Client: A phenylalanine on one of the target's helices sits at the center of this site, surrounded by binder side chains. The target is a YceI family protein from an Acidimicrobiales bacterium, and the design is a 74-residue minibinder.

Target sequence: MATYEIDKERSTFSLRFSPSFPGMGAKISGLTGRFDAAVDHDGTIDWDAPFSGAFEMHVEDISLGNRFMTFGARQWLDPRQYDRVTGELLDVEPEGTDGFTSHVRINVKGTEVTMAATGRFDVRTHDDITVHGRSMADPREFGVALPPFLNVMVHVRWRIELNPVP

Starting binder: DDFFGDGSSDIGNVSPETLARRRKYFNKLVSLLKNGNLVPFFKLLTEVAEDDSDGQDPKEFAPKLFAFMLLVAN

Modelled complex:
């Protein structure tokens, strides 16, 4: 069992809005967190061992890659009351050779939502792990009121680089 | 592209005039979108994309800004 921390500088999230607005999106940075997994020295994952993890983005550290959009996102998140977005890994199940499915509990502005996520572990060594994947969010679950004629889902894609913690 | 640019400079050196302009435009875009005033909304959206694209081509940035406004205006 080893503990890993997210490499904030090398990890990214991206958002896309579909089906109504294909090709539109944003890139978000600022993710930190820790994960526990059993990975042997050769980089083999023990799927029978427990997985755990928690992550967060401090609102003041969130970057959408544009100063106007970053300002607007921070204002929407209401940082005087909610200084961070948080998440907790609930489960991980293997899917195929290096793939997985999982559920995460996300807290945004005090609203808790459980989201499904799918992805892959790229384990080159026990010290060199990348996790990439996707999830999809209905913005209405987070309190966003969309006109009923708009069909908008937020597609999240992520690439997380993990550093071992001694 | 430089999405967040010089974040530490933004925190320490943003002028009151820049903050005021950013807040004014954001609040006006929110108001126009919420009220369904779409022609003035897209006009202002285009002006913001010209002024605040952070070096992105405004034509490429404007759709991203629109999608963003849909998420944060409500």
């Amino acid at each position: 069992m080893a503990t890993y921390e997210i490499d904030k500088e090398r990890s990214t999230f991206s958002l896309r809005f579909s089906p109504s607005f294909p090709g539109m999106g944003a890139k978000i940075s600022g993710l930190t967190g820790r994960f526990d997994a059993a990975v042997d020295h050769d980089g083999t994952i023990d799927w029978d061992a427990p997985f755990s993890g928690a992550f967060e983005m401090h609102v003041e550290d969130i970057s959408l890659g544009n100063r106007f959009m970053t300002f607007g996102a921070r204002q929407w998140l209401d940082p005087r009351q909610y200084d961070r977005v948080t998440g907790e890994l609930l489960d991980v199940e293997p899917e195929g050779t290096d793939g997985f499915t999982s559920h995460v509990r996300i807290n945004v502005k005090g609203t808790e939502v459980t989201m499904a996520a799918t992805g892959r572990f790229d384990v080159r060594t026990h010290d060199d792990i990348t996790v990439h994947g996707r999830s999809m969010a209905d913005p209405r679950e987070f309190g966003v009121a969309l006109p009923p004629f708009l069909n908008v889902m937020v597609h999240v894609r992520w690439r997380i680089e993990l550093n071992p913690v001694p | 592209d430089d999405f967040f640019g010089d974040g530490s400079s933004d925190i320490g050196n943003v002028s009151p005039e820049t903050l005021a302009r950013r807040r004014k435009y954001f609040n006006k875009l929110v108001s126009l979108l919420k009220n369904g005033n779409l022609v003035p909304f897209f006009k202002l959206l285009t002006e913001v994309a010209e002024d605040d694209s952070d070096g992105q081509d405004p034509k490429e940035f404007a759709p991203k800004l629109f999608a963003f406004m849909l998420l944060v205006a409500n």

Consultant: That is target F68, and all three binder helices touch it. The binder has an F68 of its own, so the two need keeping apart. Every structure and outcome we discuss is computed by a prediction model, with no binding measured.

Client: The first mutant is D54→G/V72→M. Binder D54, in a loop, touches target N66 and forms a salt bridge with R67 and a hydrogen bond to its backbone. Binder V72, in helix 3, rests on target W76.

Consultant: Predicted binding is greatly reduced, and no reliable complex emerges. Glycine cannot supply the carboxylate, which may explain this, but the methionine could also contribute. The start remains the running best, on which each mutant is built until one improves on it.

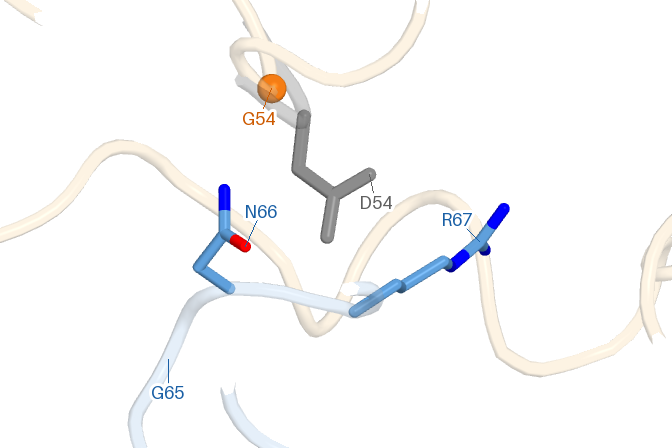
Binder D54→G beside target G65, N66 and R67, with the old side chain gray, the new residue orange and the target blue. These views use one predicted model apiece and draw its polar contacts as dashes; a bond that most other predictions lack is treated as absent in the text.

Client: What about V48→I? Binder V48, in helix 2, touches target F68.

Consultant: It is a far poorer predicted binder, with no dependable placement on the target. Isoleucine adds just one carbon, so I infer that there is little spare room here.

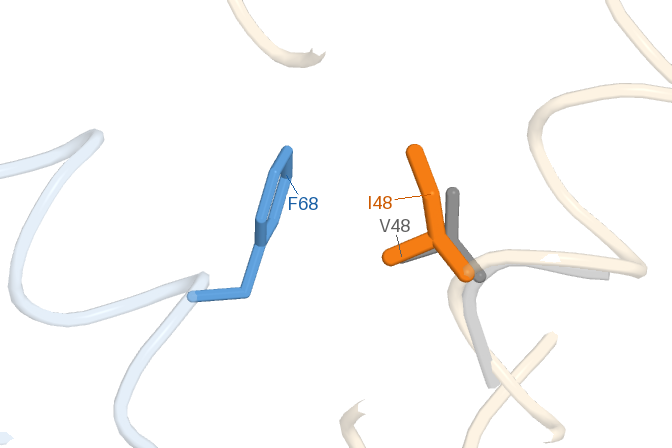
Binder V48→I next to target F68.

Client: And F3→S/F68→Y? Binder F3, in the N-terminal loop, has no lasting contact. Binder F68, in helix 3, sits against target L64, M69, G72 and A73.

Consultant: The pair is expected to reduce affinity sharply, and the bound arrangement is uncertain. A hydroxyl may be unwelcome in that nonpolar patch, though this mutant cannot separate the two replacements.

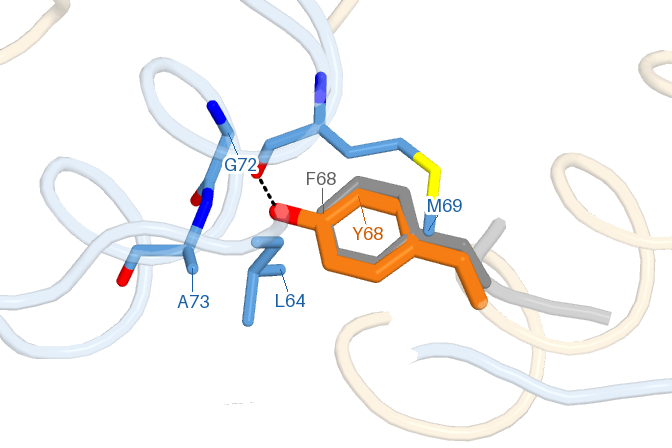
Binder F68→Y among target L64, M69, G72 and A73.

Client: How does D52→W fare? Binder D52, in helix 2, has a backbone hydrogen bond with target N66 and touches target F68.

Consultant: Predicted binding falls steeply, leaving no trustworthy contacts to inspect. The bulky indole probably crowds a place that accommodates a short polar side chain.

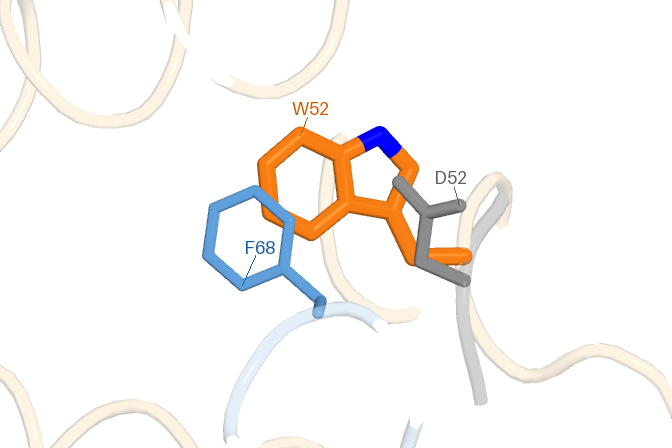
Binder D52→W near target F68.

Client: Take F3→Y/F26→L. Binder F3 has no regular partner, while F26, in helix 1, covers target F68, F71, G72 and Q75.

Consultant: This is a much poorer predicted binder, without a convincing docked position. Leucine may cover the target's aromatic surface less well than a flat ring does, but the tyrosine comes with it, so the cause is open.

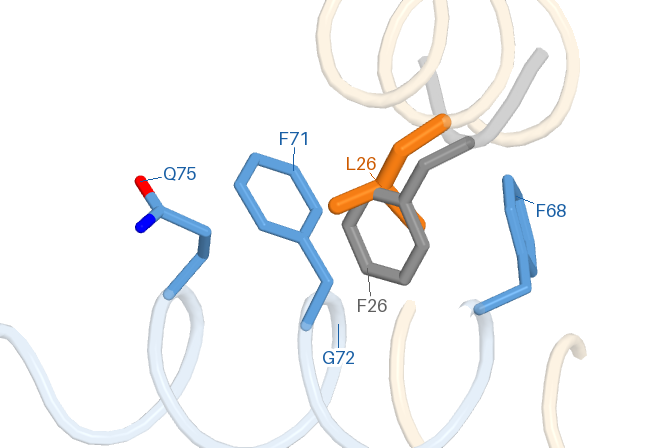
Binder F26→L facing target F68, F71, G72 and Q75.

Client: F61→E/L71→M changes helix 3. Binder F61 touches target N66 and M69, and binder L71 meets target F17, P139 and V154.

Consultant: Expected affinity is far lower, and the complex is poorly defined. A charge beside target M69 could be costly, as could trading leucine for the more flexible methionine.

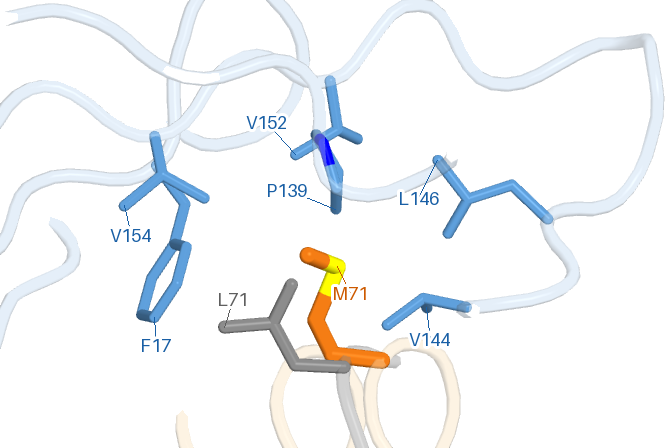
Binder L71→M with nearby target residues including F17, P139 and V154.

Client: What happens with S9→G/Y25→R? Binder S9 is a loop residue without a persistent contact, and Y25, in helix 1, leans on target F68.

Consultant: Predicted binding is improved, so both replacements enter the running best. Binder G9 still has no steady partner, and R25 only grazes target F68. Elsewhere, binder N74 gains a hydrogen bond to the backbone of target G143. The contacts at the replaced positions do not explain the gain.

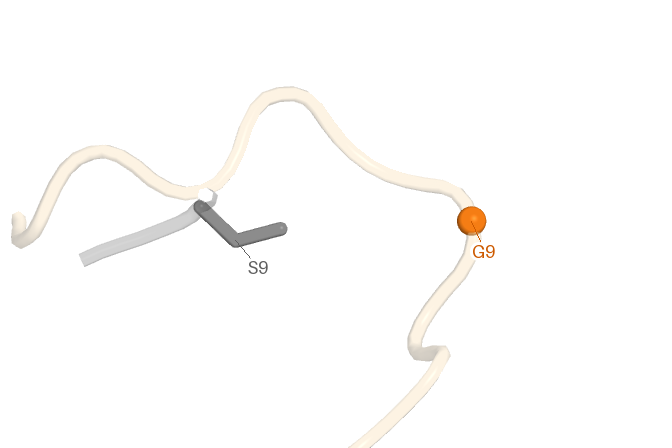
Binder S9→G, with no target residue near enough to draw.

Client: Now F68→Q, replacing the binder ring that lies against target L64, M69, G72 and A73.

Consultant: That is expected to reduce affinity severely, and no credible binding mode appears. This replacement comes alone, so the loss belongs to it. A polar amide probably cannot substitute for a large hydrophobic ring on this patch.

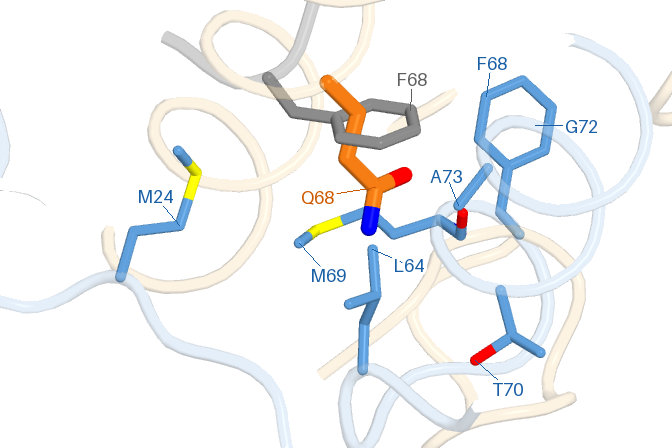
Binder F68→Q amid target residues including L64, M69, G72 and A73.

Client: And L71→K? In the running best, binder L71 contacts target F17.

Consultant: The mutant is a far poorer predicted binder whose placement is unresolved. Lysine likely brings a charge into greasy surroundings, where little compensates for the water it must shed.

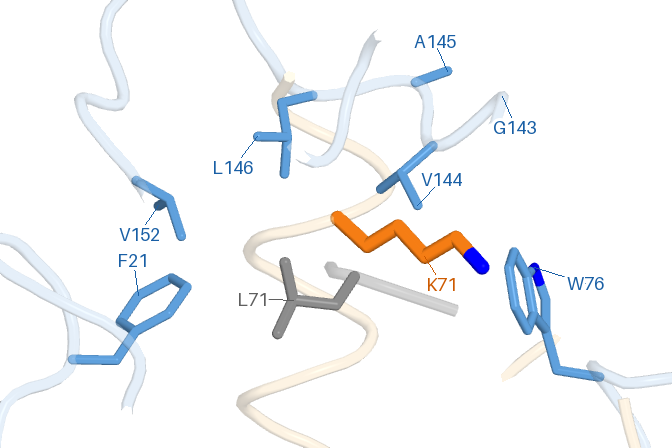
Binder L71→K near target residues including F21, W76, V144 and L146.

Client: D1→H alters the binder's first residue, which has no consistent target contact.

Consultant: Predicted binding is essentially unchanged, and the replacement is not kept. Histidine finds no regular partner either. The hydrogen bond from binder N74 to target G143 disappears, suggesting that it matters little.

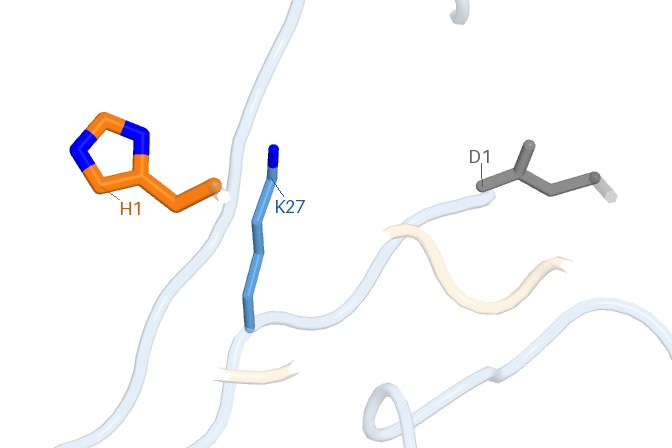
Binder D1→H with target K27.

Client: What of F3→Y/K64→R? Binder F3 still lacks a stable contact, and K64, in helix 3, brushes target G23 and M24.

Consultant: Expected affinity stays about level, so the running best stands. Binder Y3 skims target S14, and R64 lightly meets target P22 and M24. Both replacements are conservative, and such marginal contacts probably add little.

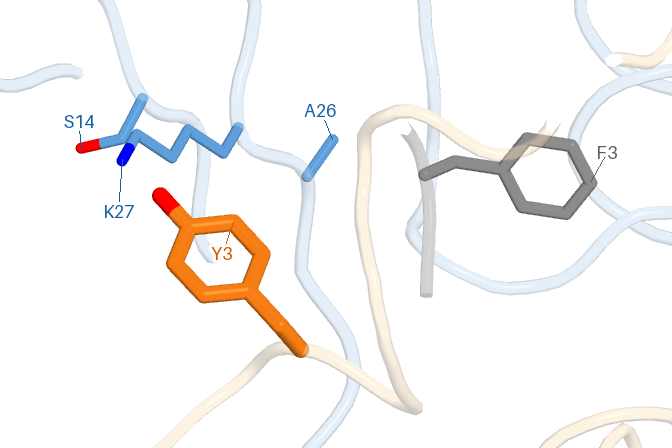
Binder F3→Y near target S14, A26 and K27.

Client: Consider R23→N/K64→E. Binder R23, in helix 1, lies on target F71, and K64 has that light contact with target G23 and M24.

Consultant: Predicted binding is strongly reduced, with no well-defined complex. Asparagine may be too short to cover the target ring. The pair also removes two positive charges and adds a negative one, and either replacement could be responsible.

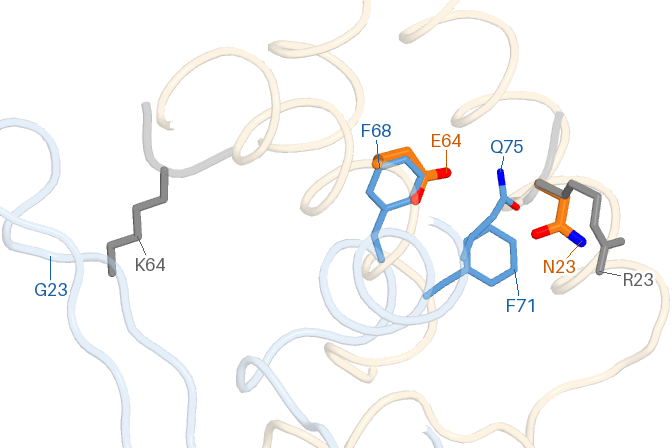
Binder R23→N/K64→E with target G23, F68, F71 and Q75.

Client: How about S8→D/L33→Y? Neither binder S8, in the loop, nor L33, in helix 1, regularly touches the target.

Consultant: This is a better predicted binder and becomes the running best. Binder D8 just reaches target S63, and Y33 just reaches target P147. Binder F3 now settles on target M24 and G25, while N74 loses its bond to target G143. Closer engagement of the loop may explain the gain, though neither replacement can claim it alone.

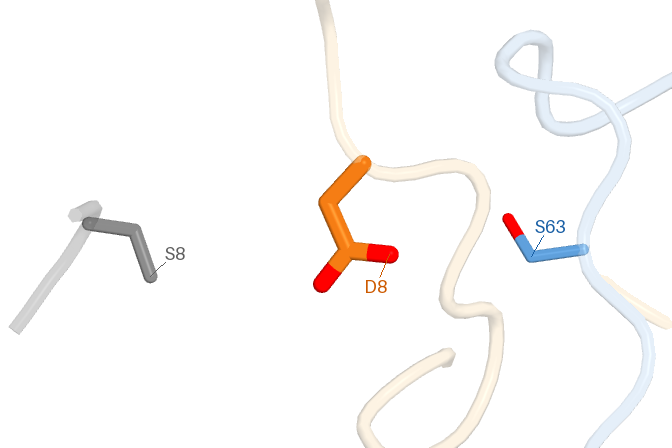
Binder S8→D beside target S63.

Client: Then G9→P/K64→Y. Binder G9 lightly contacts target S63, R67 and T70, and K64 grazes target G23, M24 and M69.

Consultant: Together they are expected to reduce affinity greatly, and the binder cannot be placed with confidence. Proline may forbid a loop shape that glycine allows, or tyrosine may crowd the edge of helix 3.

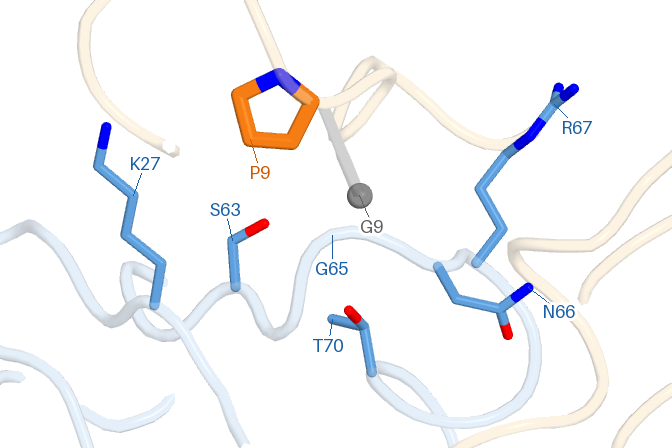
Binder G9→P near target residues including S63, R67 and T70.

Client: What does R22→Y do? Binder R22, in helix 1, touches target R67 and F71, with its positive charge close to that of R67.

Consultant: It is expected to enhance affinity and joins the running best. Y22 lies against target R67, F68 and F71, plausibly relieving repulsion while offering a ring to aromatic neighbors. Binder F4 also meets target F17, and binder G7 and D8 gain backbone hydrogen bonds with target G65 and S63, respectively. Some packing is lost: binder L19 with target F71, D52 with target F68, and L71 with target M24.

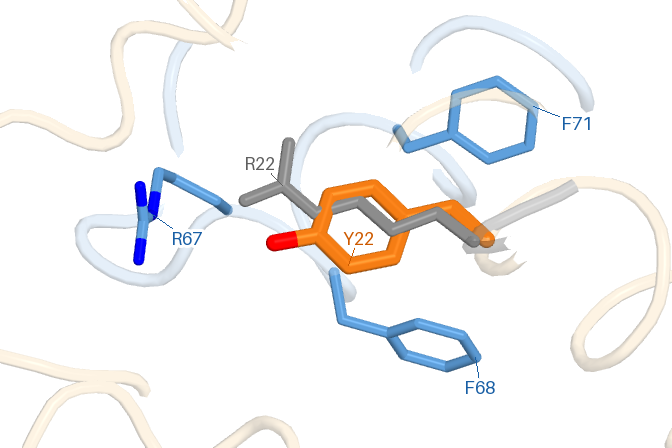
Binder R22→Y against target R67, F68 and F71.

Client: And F26→N? Binder F26 still spans target F68, F71, G72 and Q75.

Consultant: Predicted binding is reduced, so phenylalanine stays. N26 retains only target F68. Binder L19 and D52 recover their packing, while N74 loses contact with target V144. The small polar side chain apparently leaves too much of the target helix uncovered.

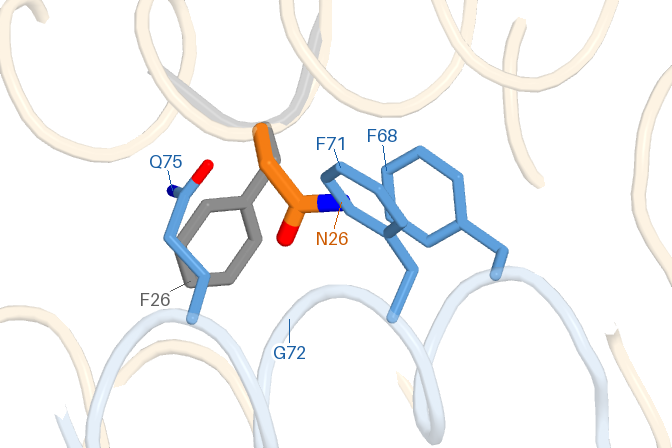
Binder F26→N opposite target F68, F71, G72 and Q75.

Client: What about F3→Y alone, now that binder F3 rests on target R16 and G25?

Consultant: There is no appreciable change in predicted binding, and it is not carried forward. Y3 keeps those contacts, adds target A26 and K27, and hydrogen-bonds to target R16. The new bond may merely replace one to water.

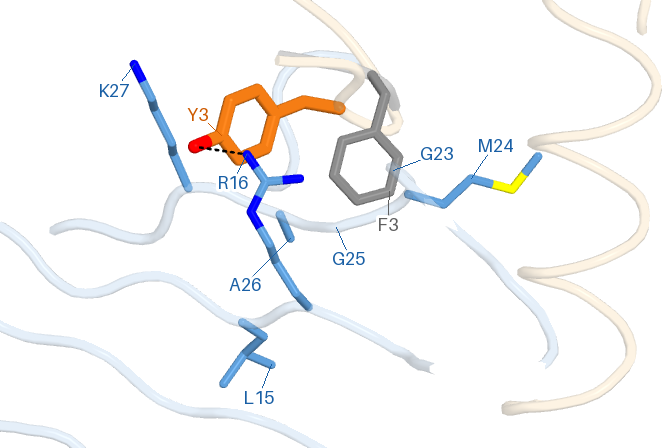
Binder F3→Y alongside target residues including R16, G25, A26 and K27.

Client: How does F61→R/F68→L compare? Binder F61 touches target N66 and M69, and binder F68 covers target L64, M69, G72 and A73.

Consultant: It is a much poorer predicted binder, with no reliable bound structure. Removing both rings around target M69 probably undermines the hydrophobic packing, though their shares cannot be separated.

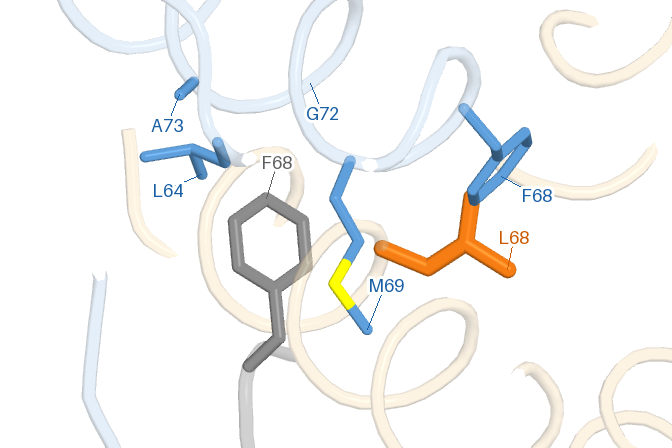
Binder F68→L among target L64, F68, M69, G72 and A73.

Client: And I11→L/A67→P? Binder I11, in the loop, touches target R67 and R74. Binder A67, in helix 3, touches target F21 and M24.

Consultant: Expected affinity is reduced, and neither is kept. L11 adds target T70 and F71, P67 keeps alanine's partners, and binder V14 reaches target R67. However, binder F4 leaves target F17, G7 loses its bond to target G65, and R25 slips off target F68. Proline may strain the helix, or leucine may shift the loop.

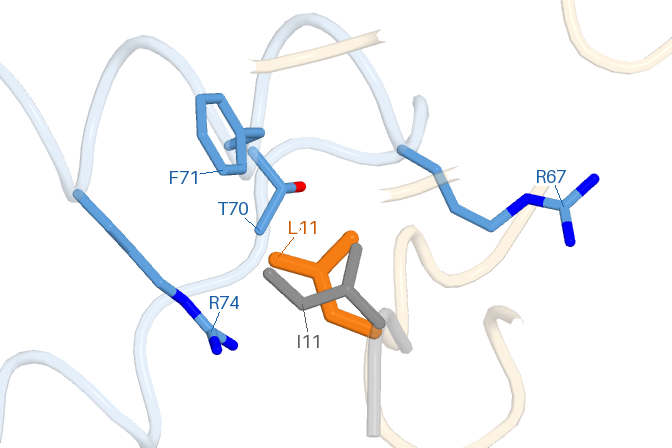
Binder I11→L beside target R67, T70, F71 and R74.

Client: Which design comes out best overall?

Consultant: The one carrying S8→D/S9→G/R22→Y/Y25→R/L33→Y. It is a far better predicted binder than the start, and its interface is modelled with confidence.

Final binder: DDFFGDGDGDIGNVSPETLARYRKRFNKLVSLYKNGNLVPFFKLLTEVAEDDSDGQDPKEFAPKLFAFMLLVAN

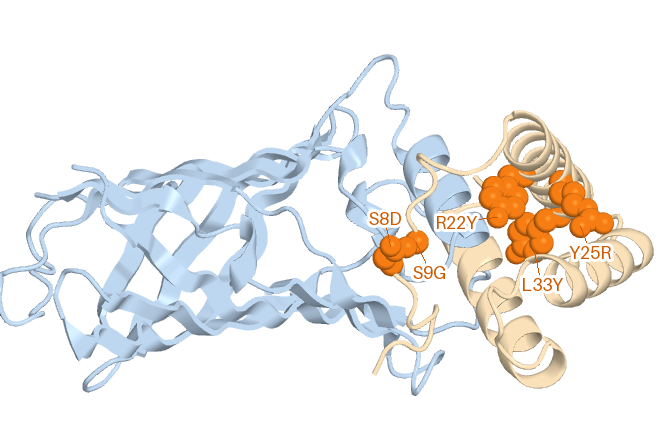
The whole final complex, with the target pale blue, the binder pale orange and side chains that differ from the start as orange spheres.

Client: So what does this target want from a binder?

Consultant: The predictions favor aromatic coverage of the target helix: binder Y22 against target R67, F68 and F71, binder F26 across target F68, F71, G72 and Q75, and binder F68 on the patch around target M69. They also favor compact V48, short D52 and hydrophobic L71 in the binder. Single replacements support each of these.

Evidence from pairs is less certain, but supports keeping binder D54 opposite target R67, F61 on target M69, and R23 on target F71. Binder G9 with R25, and D8 with Y33, are favored as pairs, and the N-terminal loop ends up lying along the target.

The predictions argue against a positive charge at binder position 22, polar side chains at 26, 68 or 71, extra bulk at 48 or 52 and, tentatively, proline at 9 or 67. An added contact or hydrogen bond alone is no assurance of better predicted binding.